Mutating a nanobody against a helical surface of an OmpH family protein

The nanobody covers a helical surface of an OmpH family outer membrane protein from Bacteroidota. Two stretches of the target form this surface, presenting aromatic and aliphatic side chains among glutamines and charged residues.

Target sequence: MKPKILILISMFFMTAVSVQAQSKIGYINSLELLSYMPDIRRADSTLKLMADEMQKQYGFYVQEYQTKLDDYNTNVPTWSPEKKEATETDLLSMQERIANYEQSSQQKIEKKKQELYDPLVTRANEAIQAVGKEQNLICVIDASTGALIYAGEEMVNILPLVKQKLNIPQ

Starting nanobody: QVQLQESGGGLVQAGGSLRLSCAASGSIDSNYRLGWYRQAPGKQREFVAISVKKVPIYAGSVKGRFTISRDNAKNTVYLQMNSLEPEDTAVYYCNVRDFIDSYWGQGTQVTVSA

Residues are numbered sequentially along each chain, without an antibody numbering scheme. The structures and binding effects are all computed, as none of these nanobodies has been made or assayed.

At the start, the binder's CDR2 lies against target Tyr58, Val62, Tyr65, Gln66, Gln95 and Ile98, while CDR3 reaches from around Ala51 across to Gln106 and Lys113. Between them, target Glu102 forms salt bridges with binder Arg33 and Arg97. Each round mutates the parent, meaning the best design so far, and is judged against it.

Round 1 makes R33K in CDR1, and predicted binding is weaker. Binder Arg33 rests against target Tyr58 as well as pairing with Glu102. Lysine keeps the charge but lacks the flat guanidinium group, which may sit better beside an aromatic ring. The variant cannot be placed reliably on the target, so its contacts are unknown.

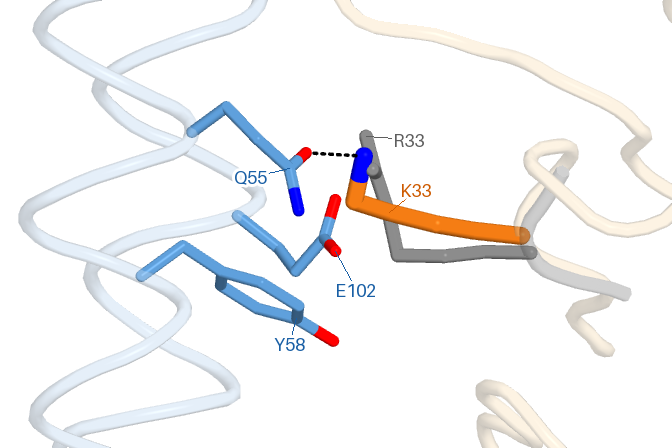
R33K near target Gln55, Tyr58 and Glu102, with the old side chain in gray, the new one in orange and target residues in blue. The close-ups each come from a single predicted structure, whose polar contacts are dashed; the description keeps to bonds found in a majority of the models.

Round 2 reverses the charge with R33E, and computed binding goes up. Glu33 stays against target Tyr58 and adds a hydrogen bond to it, but the salt bridge gives way to a like charge near Glu102. Evidently that bridge is dispensable, and the new hydrogen bond may help offset the repulsion. R33E is carried forward.

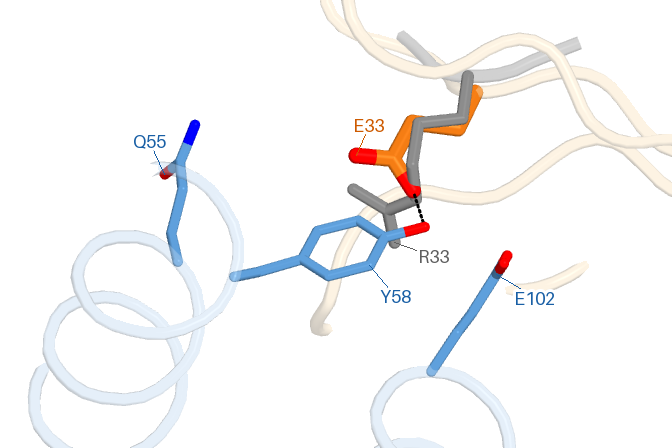
R33E with target Gln55, Tyr58 and Glu102.

In round 3, I50T in CDR2 gives a much poorer predicted binder. Binder Ile50 only grazes target Tyr58, Ile98, Ala99 and Glu102, yet the smaller, polar threonine leaves the binding mode uncertain. Such light contacts do not explain so large a loss in this parent.

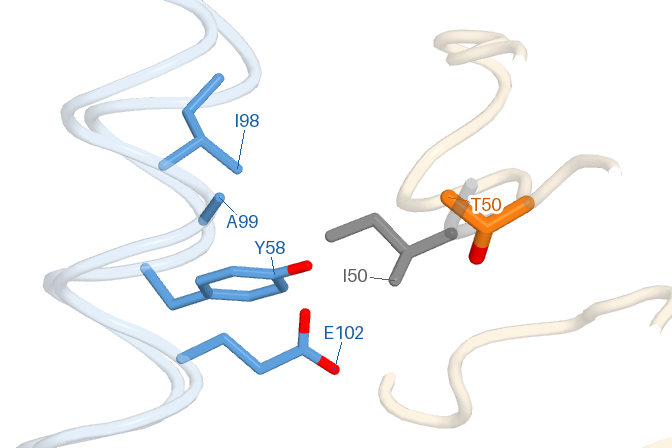
I50T with target Tyr58, Ile98, Ala99 and Glu102.

Round 4 combines I50G and I57T, and the variant is far inferior by the score. Glycine removes the side chain at 50, while threonine puts a hydroxyl where binder Ile57 nestles against target Tyr65, Gln95 and Ile98. No dependable complex emerges, and either mutation could be responsible.

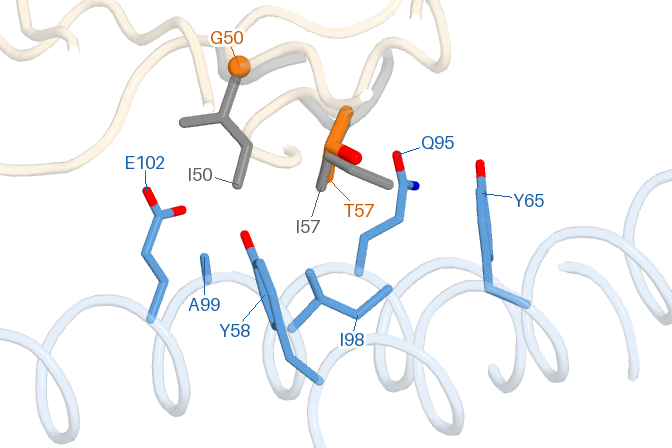
I50G and I57T laid onto the parent's pose, with target Tyr58, Tyr65, Gln95, Ile98, Ala99 and Glu102.

With I57V in round 5, predicted binding is much weaker. Valine retains the branching and nonpolar character of isoleucine but is one carbon shorter. The model no longer settles on a placement, which suggests that the binder needs the full reach of Ile57 toward target Tyr65, Gln95 and Ile98.

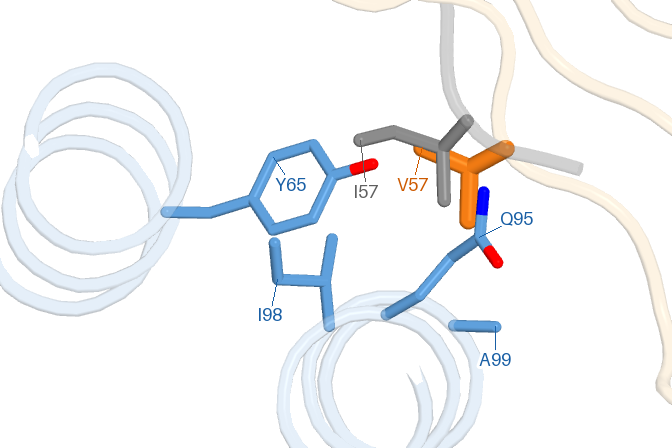
I57V with target Tyr65, Gln95, Ile98 and Ala99.

Round 6 makes R97L in CDR3, and computed binding falls sharply. Binder Arg97 lies along target Glu102 and Gln106 and forms a salt bridge with the former. Leucine has no charge and may be too short to cover the same surface, although there is no trustworthy pose to show which loss matters.

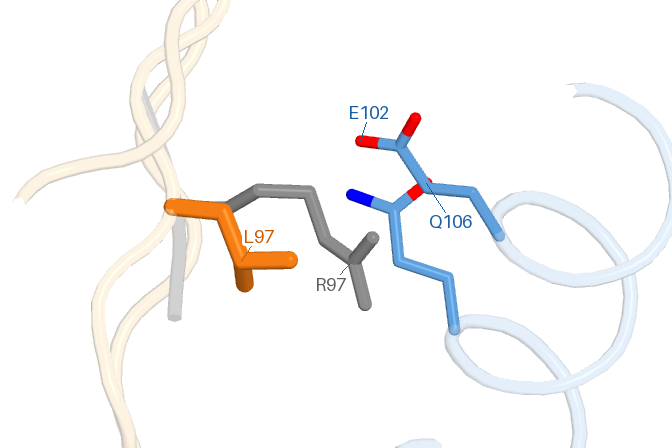
R97L laid onto the parent's pose, with target Glu102 and Gln106.

Round 7 brings F99Y, also in CDR3, and yields a poorer predicted binder. Binder Phe99 sits among target Ala51, Met54, Gln55, Tyr58 and Ser105. Tyrosine adds only a hydroxyl, which may be hard to accommodate in this partly nonpolar patch, but the variant's position is too uncertain to confirm that.

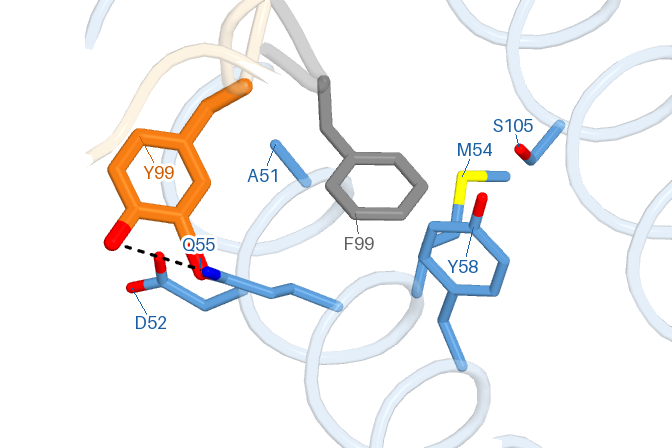
F99Y with target Ala51, Asp52, Met54, Gln55, Tyr58 and Ser105.

In round 8, I57H is far inferior by the score. A flat, polar ring replaces the aliphatic chain that meets target Tyr65, Gln95 and Ile98, and no convincing arrangement is found. Together with the valine result, this points to a site that is particular about side-chain shape.

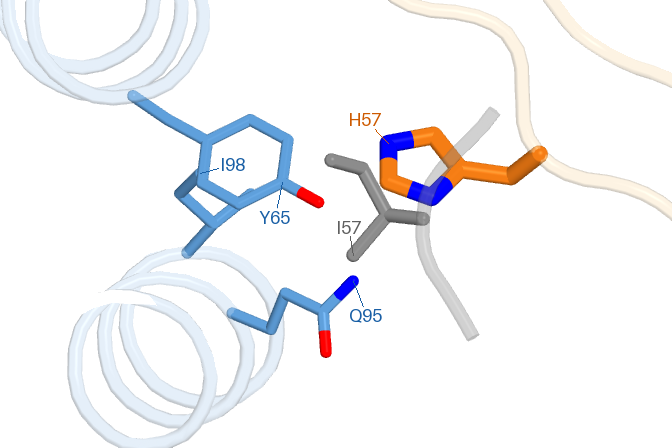
I57H with target Tyr65, Gln95 and Ile98.

Round 9 pairs Y58F in the binder's CDR2 with F99Y, and predicted binding is weaker. The binder's own Tyr58 hydrogen-bonds to target Gln95 through the backbone, a bond phenylalanine could in principle keep. The complex is again poorly defined. F99Y is already unfavorable alone, so little can be concluded about Y58F.

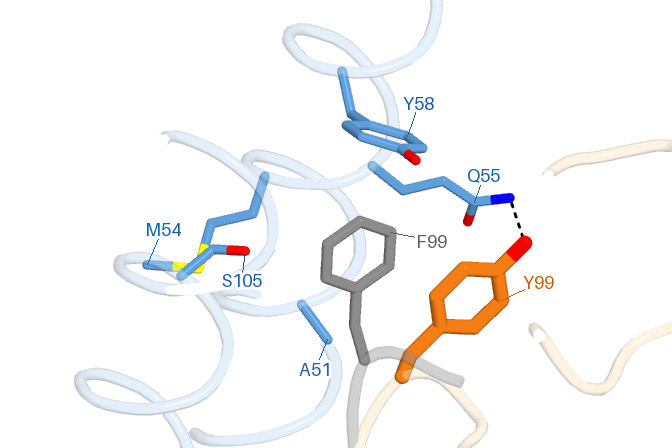
The F99Y mutation of this pair, with target Ala51, Met54, Gln55, Tyr58 and Ser105.

Round 10 joins I50P and F99K, and computed binding goes far down. Proline at 50 could distort the strand leading into the CDR2 loop, and lysine at 99 puts a charge where a ring met target Met54 and Tyr58. With two mutations and no reliable structure, the causes cannot be separated.

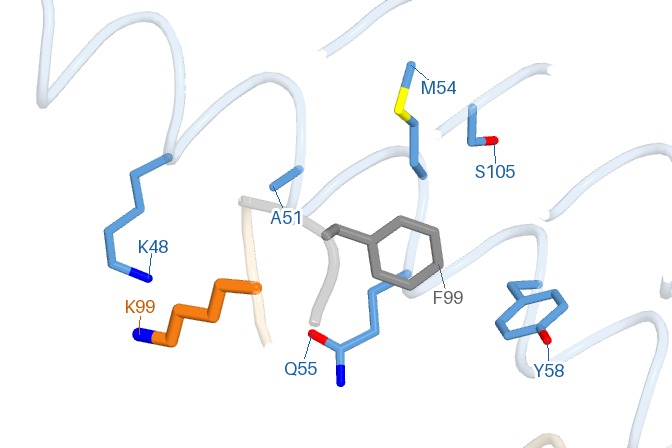
The F99K mutation laid onto the parent's pose, with target Lys48, Ala51, Met54, Gln55, Tyr58 and Ser105.

Round 11 makes R97W, and predicted binding is much stronger. The salt bridge to target Glu102 disappears, but Trp97 still lies on Glu102 and Gln106 and now reaches Tyr58 and Ser105 too. Elsewhere, binder Asn95 gains a hydrogen bond to target Gln106, and binder Phe99 loses touch with Met54. Since leucine fares badly here, removing the charge is not enough, and the broad indole surface is the likely advantage. This variant becomes the parent.

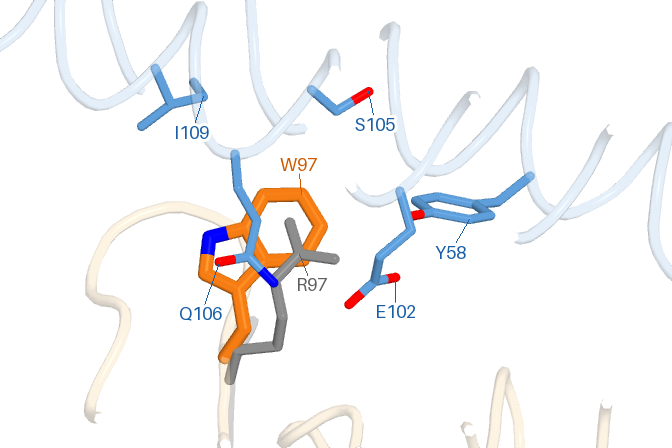
R97W with target Tyr58, Glu102, Ser105, Gln106 and Ile109.

Round 12 combines E33T and I50T, giving a better predicted binder. In the parent, Glu33 now makes only marginal contact with target Glu102, whereas Thr33 fits against both Tyr58 and Glu102. Thr50 keeps the isoleucine's contact with Glu102 and gives up Ala99. In the binder's framework, Tyr37 gains a hydrogen bond to Glu102 and Phe47 meets Gln103, while CDR3's Phe99 returns to Met54.

Removing an acid near Glu102 plausibly helps, but neither mutation is tested alone in this parent. I50T is very costly in round 3, so its effect appears to depend on its neighbors, here Thr33 and Trp97. Both mutations are kept.

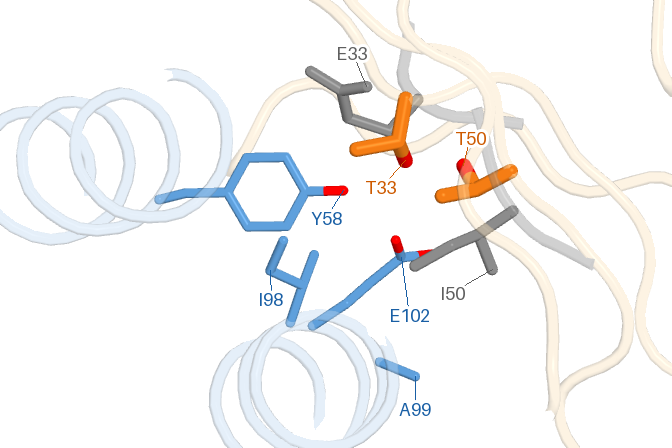
E33T and I50T with target Tyr58, Ile98, Ala99 and Glu102.

In round 13, T50D with F99L is far inferior by the score. Aspartate would place a negative charge beside target Glu102, and leucine removes the aromatic ring that touches Met54, Gln55 and Tyr58. Either could account for the loss, and the variant has no well-defined pose to distinguish them.

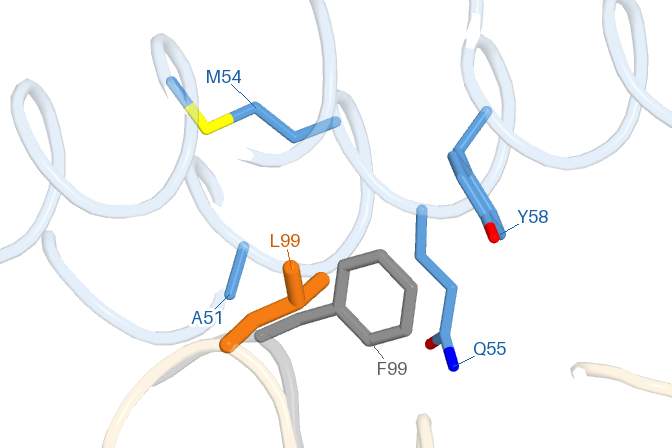
The F99L mutation of this pair, with target Ala51, Met54, Gln55 and Tyr58.

Round 14 makes I100S in CDR3, and computed binding is essentially unchanged. Isoleucine's contact with target Ala51 is exchanged for a backbone hydrogen bond to Lys113. Binder Tyr37 and Arg45 gain hydrogen bonds to target Gln106 and Gln103, respectively, the latter through the backbone. Binder Trp97 reaches Met54, while Phe47 leaves Gln103. These shifts seem to balance, and the parent keeps Ile100.

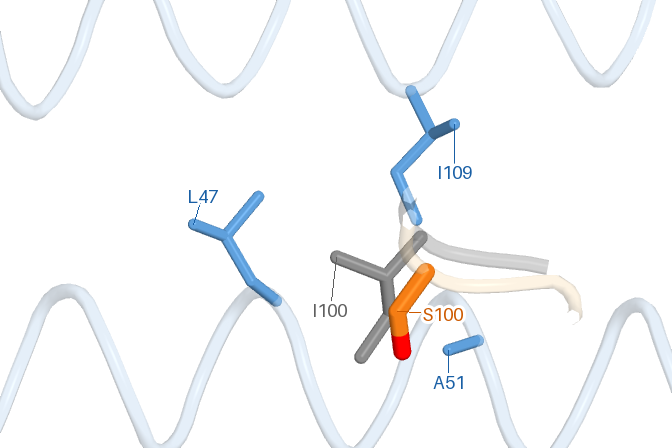
I100S with target Leu47, Ala51 and Ile109.

With N95Q in round 15, predicted binding stays about level. The longer amide at this CDR3 position still hydrogen-bonds to target Gln106, although binder Phe47 loses its contact with Gln103. Either amide appears to serve, and Asn95 is retained.

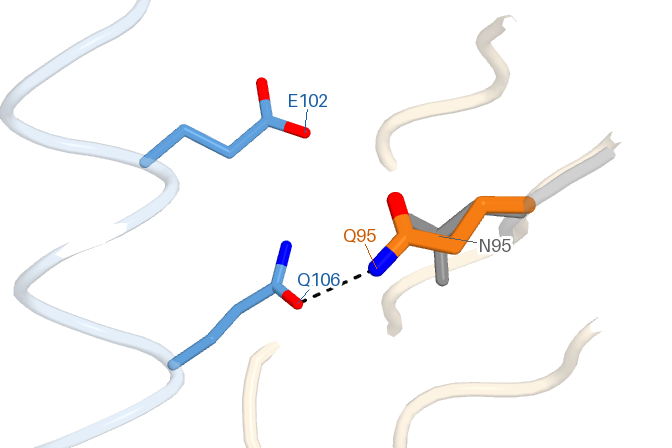
N95Q with target Glu102 and Gln106.

Round 16 makes I57L, and the result is a much poorer predicted binder. Leucine touches the same target residues as isoleucine: Tyr65, Gln95 and Ile98. The differences lie farther off, where binder Tyr37 loses its hydrogen bond to Glu102, both Tyr37 and Phe47 lose Gln103, and Thr33 gains a hydrogen bond to Glu102. Moving the branch point of the side chain may shift how the whole nanobody sits, since the local contacts do not explain the drop.

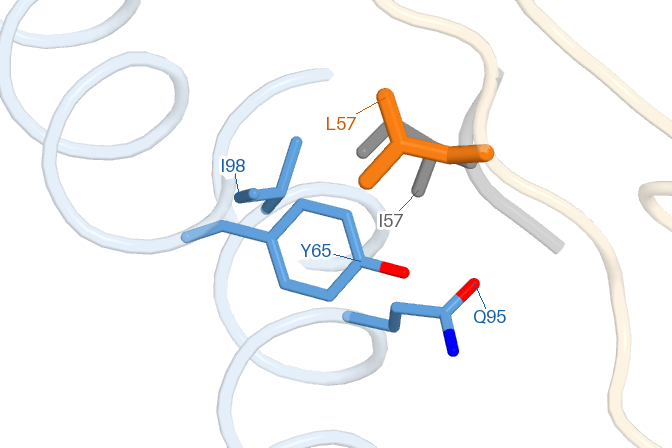
I57L with target Tyr65, Gln95 and Ile98.

In round 17, N95W sends computed binding down. Tryptophan rests against target Gln106 but loses the amide's hydrogen bond to it. Binder Thr33 also parts from target Tyr58 and Glu102, and a hydrogen bond to Glu102 is lost by Tyr37 and gained by Thr50. The bulky ring probably disturbs the fit of its neighbors.

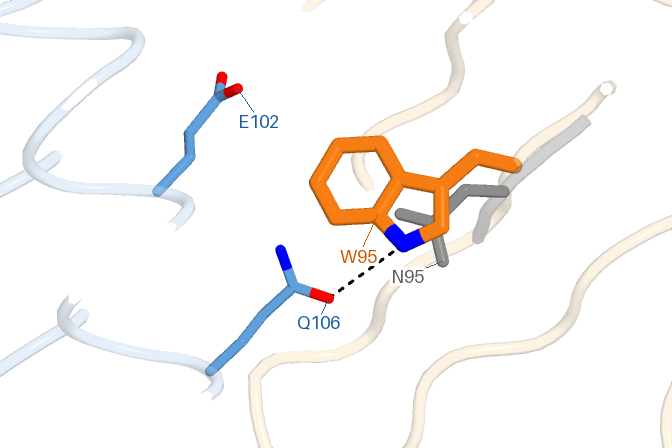
N95W with target Glu102 and Gln106.

The best design overall is the product of round 12, which differs from the start by R33T, I50T and R97W. Its predicted binding is much stronger than that of the starting nanobody, and its interface is modelled with confidence.

Final nanobody: QVQLQESGGGLVQAGGSLRLSCAASGSIDSNYTLGWYRQAPGKQREFVATSVKKVPIYAGSVKGRFTISRDNAKNTVYLQMNSLEPEDTAVYYCNVWDFIDSYWGQGTQVTVSA

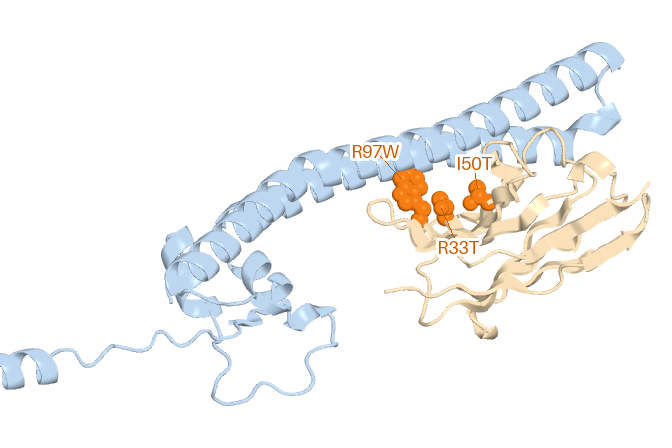
The final complex, with the target in pale blue, the binder in pale orange and the side chains that differ from the start as orange spheres.

The predictions favor a binder that fits this surface closely with nonpolar and neutral polar groups. Binder position 57 needs isoleucine against target Tyr65, Gln95 and Ile98, where even valine and leucine are costly. Position 97 does best with tryptophan, spread over target Glu102, Ser105 and Gln106. Phenylalanine is preferred to tyrosine at 99, against target Met54, Gln55 and Tyr58, and no variant replacing it comes out ahead.

Target Glu102 does not appear to need a salt bridge. In the best model it is surrounded by binder Thr33, Thr50 and a hydrogen-bonding Tyr37, though threonine at 50 is supported only alongside Thr33 and Trp97. Position 95 favors an amide that can hydrogen-bond to target Gln106, and position 100 accepts isoleucine or serine. The predictions argue against reshaping residue 57, placing leucine at 97, adding a bulky ring at 95, or using lysine at 33 on the assumption that a complementary charge is enough.